# A nanobody against a pRiA4b Orf3-like protein

The surface covered by this nanobody is a patch of β-strands and neighboring loops, where exposed aromatic rings and small hydrophobic side chains lie among acidic and basic ones. It belongs to a plasmid pRiA4b Orf3-like domain-containing protein from Streptosporangiaceae, and the sequence shown may be a single domain of that protein.

Target: MDTIHQLKVSLRGVQPVVWRRVHVASTANLWELHCIIQAAMGWENIHLHVFVKDWIEYGDNAKSGYDVTLARLLPKAGARLAYRYDFGDRWDHDIEVEKIHRPAKNVAYPRCSAGGRACPPEDSGGRALSGSAACP

Starting nanobody: QVQLQESGGGLVQPGGSLRLSCTASESLDNILRVGWYRQISGKERELVARINLITDRTDYSDSVKGRFTITRDNTKNTVYLQMNSLKRGDTAVYYCNAVELSRAGITDIWGQGTQVTVSS

Backbone model:
């Protein structure tokens, strides 16, 4: 693992905006990314999900996300990926690659480094995530 | 099971307009994308227009760009194809296709087809 994808994950259509900045190994696959987003948003992975890139859907009962990595799918800053969780409530997210960087010394990955509406920075002593602003 | 009901086909003069409707029997929540296809007599079914219901991205065949517009209305569980500046070459049976995600996997769902005839 040589690089880290820094991703901004924003809930679409929610005001004020709920977002998280996550740092994920570039070798991670889409299922791993799904689990990271679930943790960052404080969700329990109890609904169907799908990622969409261009005209291809990956995820639950779609094309397998195990076989595609962030490095292959999102190869440079500015690349975008759509993510839907819960087809009844339709929590849609916009994911954008902010940068691809080298791992920082003595930092564990994956990690959530920032967020709007209650994702504390990882080094803040673990304030509880407030998922209530946008989560069911 | 989601079922699709198409409407809006018919006979129209060249240069005229029609709007096709594709109404789903249930909410569009589980539908990933919807496409309009057409089958010109003696040819294979071909894509005309499609919309991804997660990203709202649309795509059109070259033969209809600038003349046809695909839109959706979630409150009516309906996807529309607005067809303007119709030509005799647009005569075909038009089919709505929805790609549904369910516990059983991805399933293509097709409507019965509606005839569009462009004739003077």
């Amino acid at each position: 693992m040589d690089t880290i994808h820094q991703l901004k994950v924003s809930l679409r259509g929610v005001q004020p905006v709920v977002w998280r900045r996550v740092h994920v190994a570039s070798t991670a696959n889409l299922w791993e990314l799904h689990c990271i987003i679930q943790a960052a948003m404080g969700w329990e992975n109890i609904h169907l999900h799908v990622f969409v890139k261009d005209w291809i859907e990956y995820g639950d009962n779609a094309k397998s996300g195990y076989d595609v990595t962030l490095a292959r799918l999102l190869p440079k800053a500015g690349a975008r990926l759509a993510y839907r969780y819960d087809f009844g409530d339709r929590w849609d997210h916009d994911i954008e690659v902010e940068k691809i960087h080298r791992p920082a010394k003595n930092v564990a990955y994956p990690r959530c480094s920032a967020g709007g509406r209650a994702c504390p920075p990882e080094d803040s002593g673990g304030r509880a995530l407030s998922g209530s602003a946008a989560c069911p | 099971q989601v079922q699709l009901q198409e409407s809006g086909g018919g006979l129209v003069q060249p240069g005229g307009s029609l709007r096709l409707s594709c109404t789903a029997s249930e909410s569009l929540d589980n539908i990933l994308r919807v496409g309009w296809y057409r089958q010109i007599s003696g040819k294979e079914r071909e894509l005309v227009a499609r919309i991804n219901l997660i990203t709202d991205r649309t795509d059109y065949s070259d033969s209809v760009k600038g003349r046809f517009t695909i839109t959706r209305d979630n409150t009516k569980n309906t996807v529309y194809l607005q067809m303007n500046s119709l030509k005799r070459g647009d005569t075909a049976v038009y089919y709505c296709n929805a790609v549904e995600l369910s516990r059983a996997g991805i399933t293509d769902i097709w409507g019965q087809g509606t005839q569009v005839t462009v004739s003077s």

Every structure and outcome here is computed, with nothing measured in a laboratory. Residues are numbered sequentially along each chain, not by an antibody scheme. Each mutant is compared with its parent, the best design up to that point.

## 1. Asp29→Asn

Binder Asp29, in CDR1, lies against target Arg90 and forms a salt bridge with it, while its backbone hydrogen-bonds to target Arg84. The mutant scores level with the parent, which is retained.

Asn29 keeps the backbone bond and the packing, and replaces the salt bridge with a hydrogen bond. Elsewhere, binder Arg103 loses its backbone bond to target Asn61. A neutral polar group appears to be an adequate partner for Arg90.

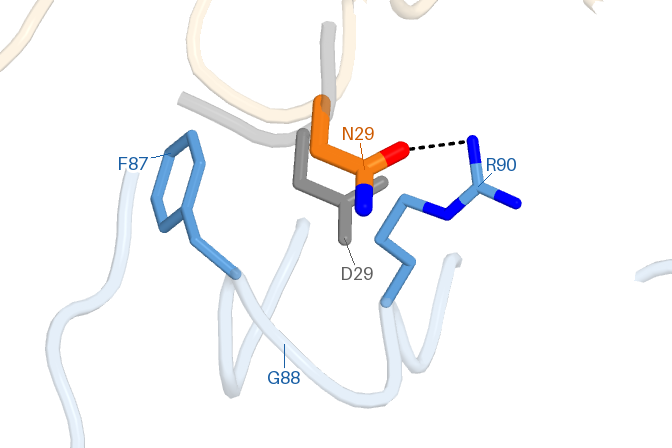
Asp29→Asn beside target Phe87, Gly88 and Arg90, with the old side chain gray, the new one orange and target residues blue. Dashes in these pictures mark polar contacts in a single prediction; the text goes by what most predictions agree on, which may be fewer bonds.

## 2. Arg50→Ile

In CDR2, binder Arg50 rests against target Trp55. The isoleucine mutant scores far below the parent and is discarded.

It has no reliable predicted placement on the target. Arginine can lay its long chain and flat, charged tip over an indole ring, which a short, branched residue probably cannot imitate.

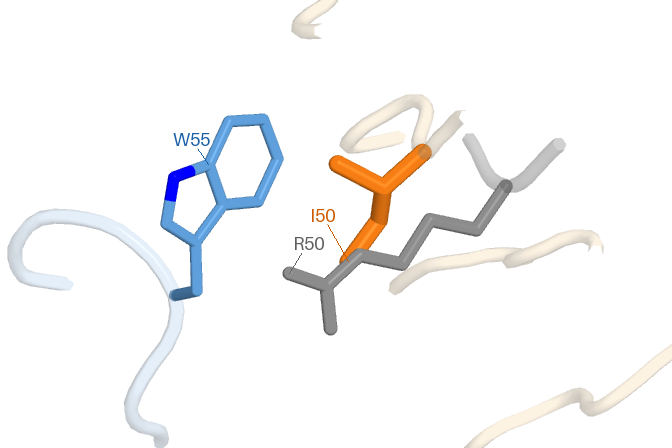
Arg50→Ile and target Trp55.

## 3. Leu32→Arg

Binder Leu32, in CDR1, nestles against target Glu57 and Phe87. With arginine here, the design scores far below the parent, and leucine stays.

The mutant's position on the target is uncertain. Although the nearby glutamate might suit a cation, the site probably needs a compact hydrophobic group, and target Arg84 is close enough to oppose another positive charge.

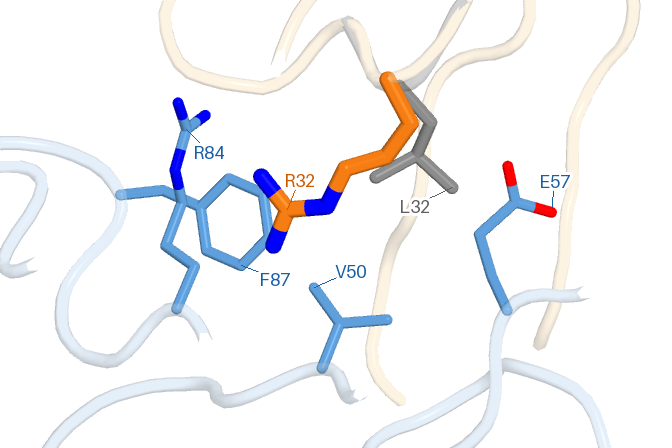
Leu32→Arg, laid onto the parent's pose, with target Val50, Glu57, Arg84 and Phe87.

## 4. Glu100→Gln

Binder Glu100, in CDR3, makes no consistent contact with the target. Replacing its acid with an amide gives a mutant that scores below the parent and is dropped.

No dependable complex is predicted, and the contacts do not explain the loss.

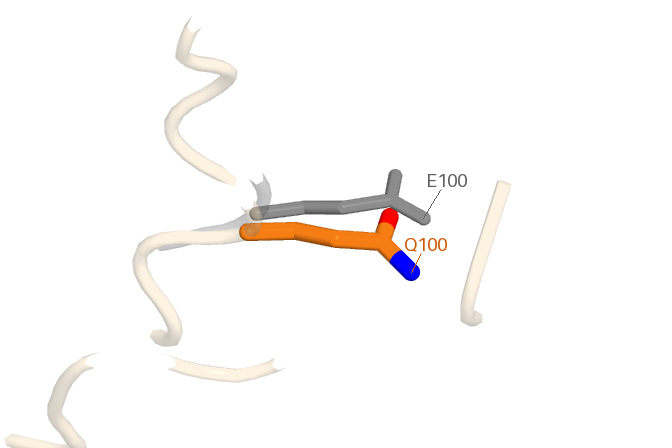
Glu100→Gln, with no target residue near enough to draw.

## 5. Arg33→Gln

Binder Arg33, in CDR1, forms a salt bridge with target Glu57. The glutamine mutant scores below the parent, so arginine remains.

The prediction leaves its binding mode unsettled. Glutamine is shorter and uncharged, making loss of the ion pair the likely cause.

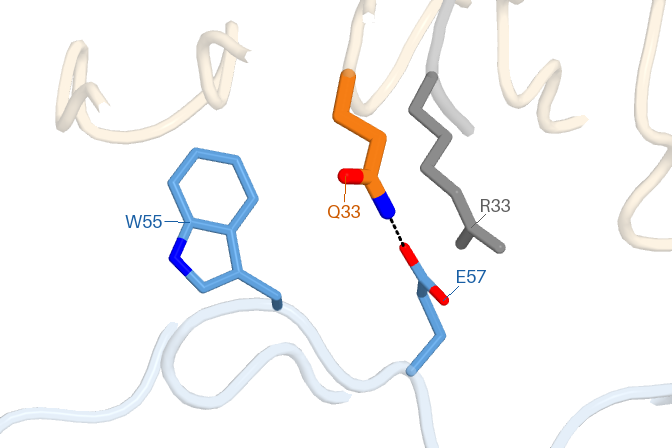
Arg33→Gln near target Trp55 and Glu57.

## 6. Thr58→Val

Binder Thr58, in CDR2, only grazes target Trp55. Valine, which has a methyl in place of the hydroxyl, scores below the parent and is not kept.

This mutant also lacks a trustworthy pose. So faint a contact explains little, though the hydroxyl may help support the nanobody's local structure.

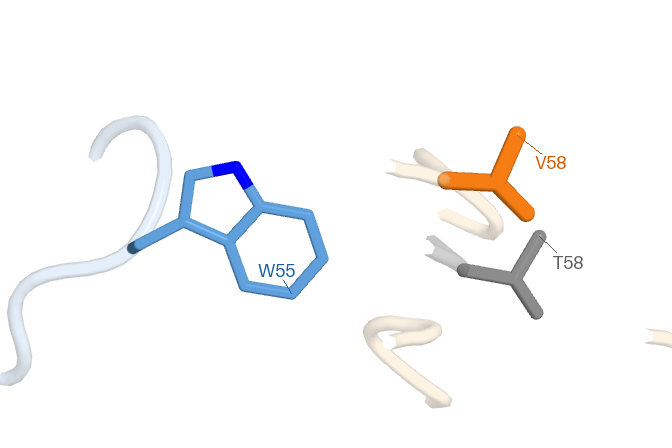
Thr58→Val and target Trp55.

## 7. Arg57→Glu

Binder Arg57, in CDR2, lies against target Trp55 and makes a salt bridge with target Asp54. The charge-reversed mutant scores above the parent and takes its place.

The new glutamate gives up the salt bridge but stays against Trp55 and hydrogen-bonds to it. That bond may suit the site better, and an acid may also ease repulsion among the binder's own arginines around the ring.

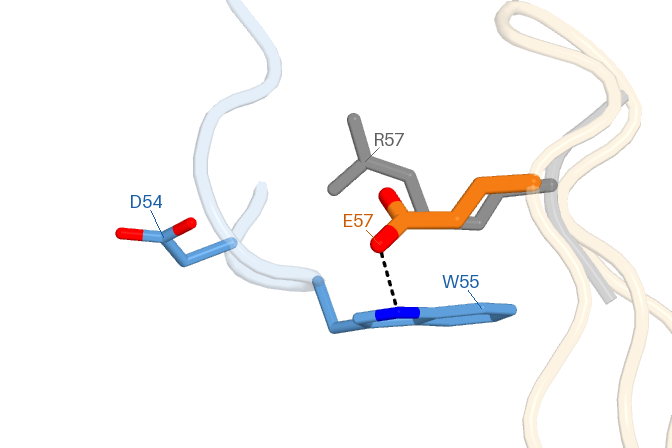
Arg57→Glu with target Asp54 and Trp55.

## 8. Ile54→Arg

Binder Ile54, in CDR2, touches target Val52 and Arg84, and its backbone hydrogen-bonds to target Arg12. Arginine scores far below the parent and is rejected.

No convincing arrangement of the two proteins emerges. The mutation probably forces a long cation into a small hydrophobic site already flanked by two target arginines.

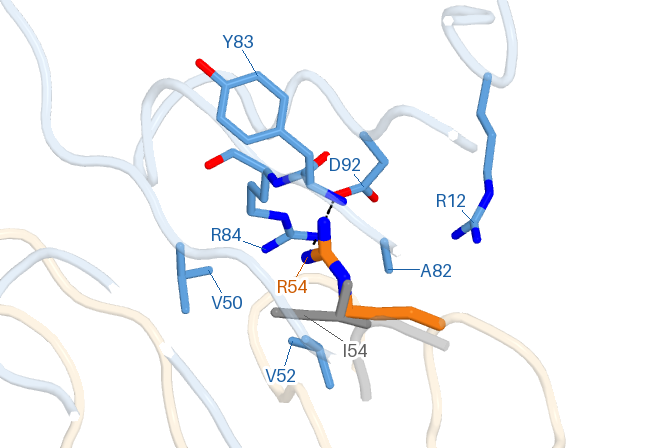
Ile54→Arg among target Arg12, Val50, Val52, Ala82 and Arg84.

## 9. Ile54→Val

This mutation trims one carbon from the same binder isoleucine, which sits against target Val52 and Arg84. The mutant scores above the parent and is carried forward, together with the glutamate at position 57.

Val54 preserves both contacts and the backbone bond to target Arg12. Its neighbor, binder Leu53, gains a backbone hydrogen bond to Arg84, suggesting that the smaller side chain lets the loop settle closer.

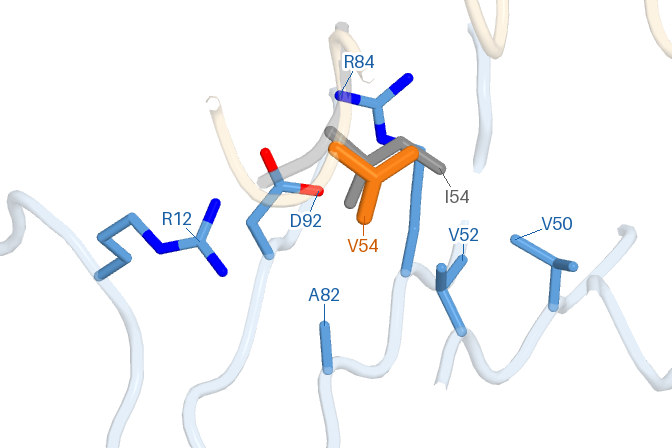
Ile54→Val among target Arg12, Val50, Val52, Ala82 and Arg84.

## 10. Asp29→Phe

Binder Asp29 provides the salt bridge to target Arg90 and a backbone bond to target Arg84. With phenylalanine in its place, the mutant scores below the parent and is set aside.

The ring spreads across target Phe87, Gly88, Asp89 and Arg90, and binder Asn30 now reaches Phe87. Both polar links disappear, however, and the broader contact apparently does not compensate.

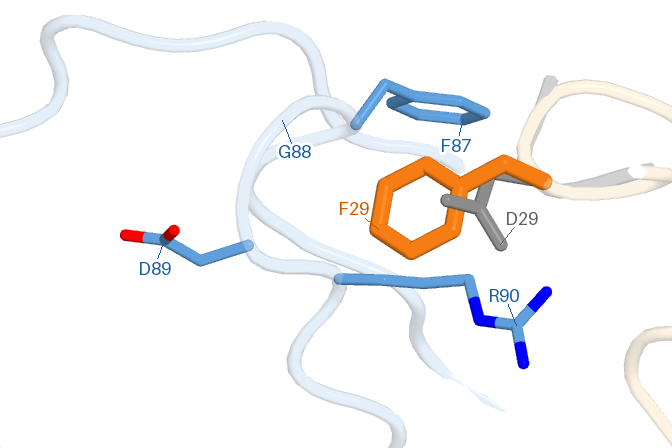
Asp29→Phe along target Phe87, Gly88, Asp89 and Arg90.

## 11. Glu57→Phe

The binder's Glu57 lies against target Trp55 in the current parent. The phenylalanine mutant scores far below that parent, so glutamate stays.

Instead of stacking on the tryptophan, Phe57 merely brushes it. Arginine and glutamate both maintain this contact, which suggests that a flexible side chain with a polar tip fits where a rigid ring does not.

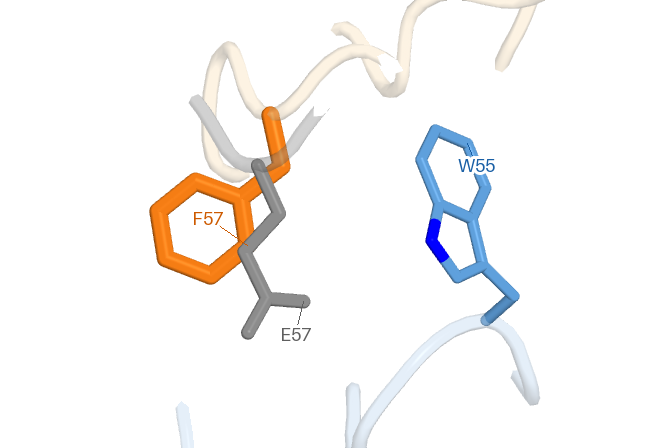
Binder Glu57→Phe and target Trp55.

## 12. Arg50→Glu

Here binder Arg50, another partner of target Trp55, has its charge reversed. The result scores below the parent and is abandoned.

Glu50 still touches the ring, so contact alone seems insufficient. Both glutamate and isoleucine fall short of arginine, consistent with a need for its reach or for a cation–π interaction.

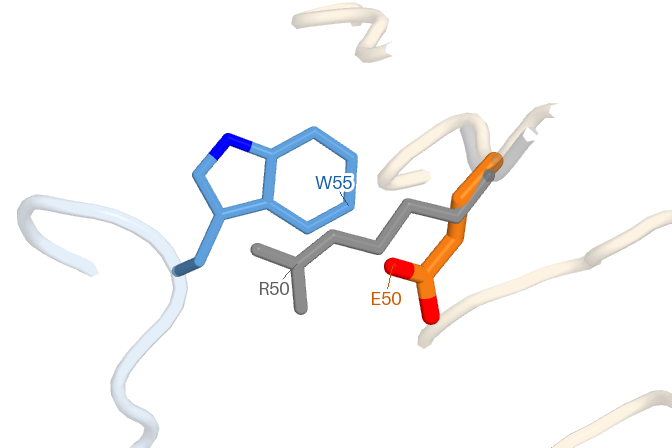
Arg50→Glu and target Trp55.

## 13. Glu100→Arg

Binder Glu100, still without a steady partner on the target, becomes arginine. This mutant scores below the parent, and the acid is retained.

Arg100 makes no lasting contact either. Since glutamine also loses ground, the negative charge may help organize CDR3 or balance nearby binder cations, but the interface contacts cannot confirm this.

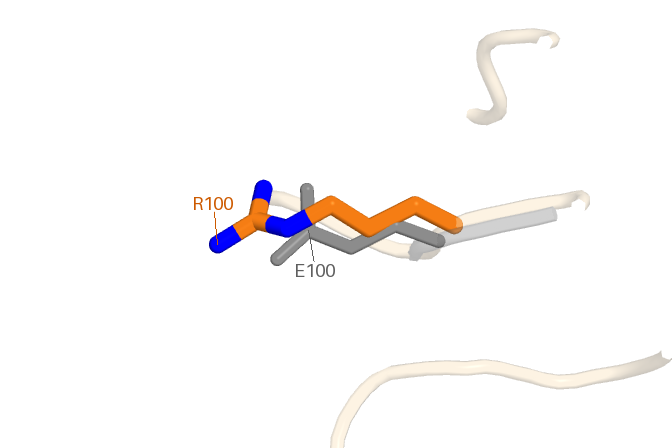
Glu100→Arg, with no target residue near enough to draw.

## 14. Ile106→Lys

Binder Ile106, in CDR3, makes a hydrophobic contact with target Ala62. Lysine scores above the parent, and this mutant becomes the new parent.

Lys106 leaves the alanine and forms a salt bridge with target Glu57, the acid that binder Arg33 also engages. A second cation on this carboxylate is probably worth more than the small nonpolar contact it replaces.

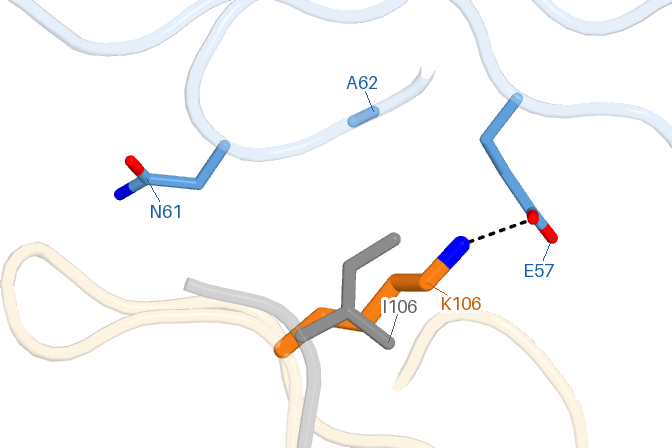
Ile106→Lys with target Glu57, Asn61 and Ala62.

## 15. Asp29→Asn

The amide substitution now enters a parent carrying Val54, Glu57 and Lys106, where binder Asp29 still pairs with target Arg90 and bonds through its backbone to target Arg84. The mutant scores about even with the parent, and aspartate stays.

Asn29 keeps the backbone bond and adds hydrogen bonds to Arg90 and the backbone of target Gly88. Taken with the phenylalanine result, this suggests that small size and hydrogen bonding matter more here than charge.

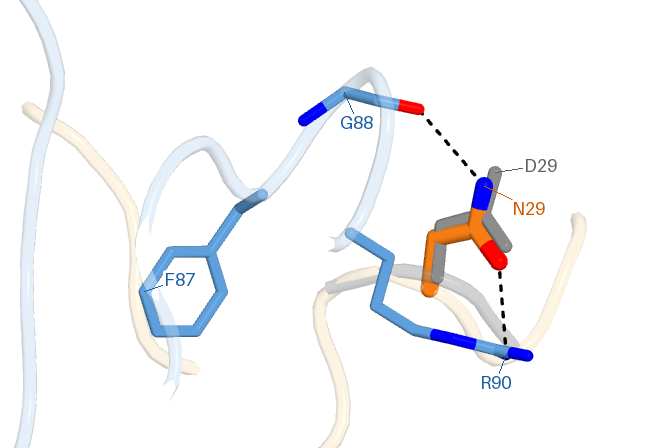
Asp29→Asn beside target Phe87, Gly88 and Arg90.

## 16. Lys106→Leu

Binder Lys106 holds a salt bridge to target Glu57. Leucine scores below the parent, so lysine is kept.

Leu106 returns to target Ala62, much as isoleucine did. Two hydrophobic residues thus make the same contact and both trail lysine, supporting the ion pair as the source of its advantage.

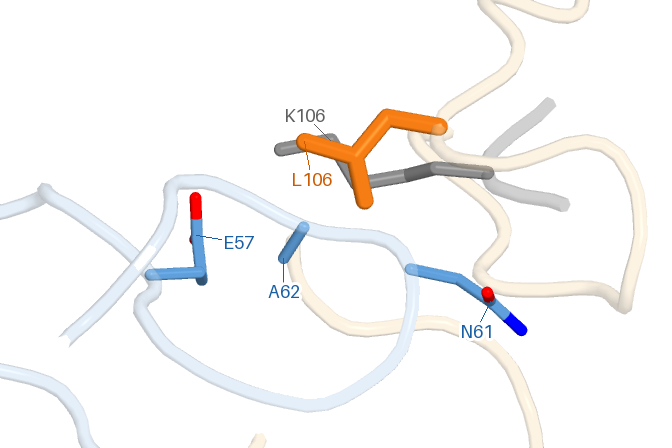
Lys106→Leu with target Glu57, Asn61 and Ala62.

## The final design

The best design carries Ile54→Val, Arg57→Glu and Ile106→Lys. It scores far above the starting nanobody, and its interface is predicted with confidence, although whether it really binds is unknown.

Final nanobody: QVQLQESGGGLVQPGGSLRLSCTASESLDNILRVGWYRQISGKERELVARINLVTDETDYSDSVKGRFTITRDNTKNTVYLQMNSLKRGDTAVYYCNAVELSRAGKTDIWGQGTQVTVSS

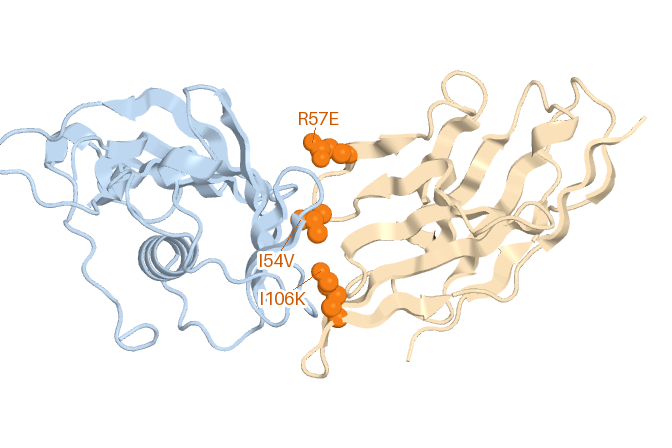
The whole final complex, with the target pale blue, the binder pale orange and the side chains that differ from the start as orange spheres.

## What this target wants from a binder

The modelled interface gathers around target Trp55, which touches binder Arg33, Arg50, Asn52, Glu57 and Asp59. Here the predictions favor arginine at binder position 50 and glutamate at 57. Target Glu57 is best served by two cations, binder Arg33 and Lys106, with hydrophobic Leu32 lying against it and target Phe87.

Beside target Val52 and Arg84, the predictions favor a small hydrophobic residue at binder position 54, with backbone bonds from this loop to target Arg12 and Arg84. Facing target Arg90, binder position 29 accepts either aspartate or asparagine. Binder residues 101 to 103 complete the interface around target Asn61, but their preferences are untested.

The predictions disfavor arginine at the binder's hydrophobic positions 32 and 54, phenylalanine at 29 and 57, and aliphatic residues at 50 and 106. They also favor keeping binder Thr58 and Glu100, whose replacements score below the parent even though these residues have little or no contact with the target.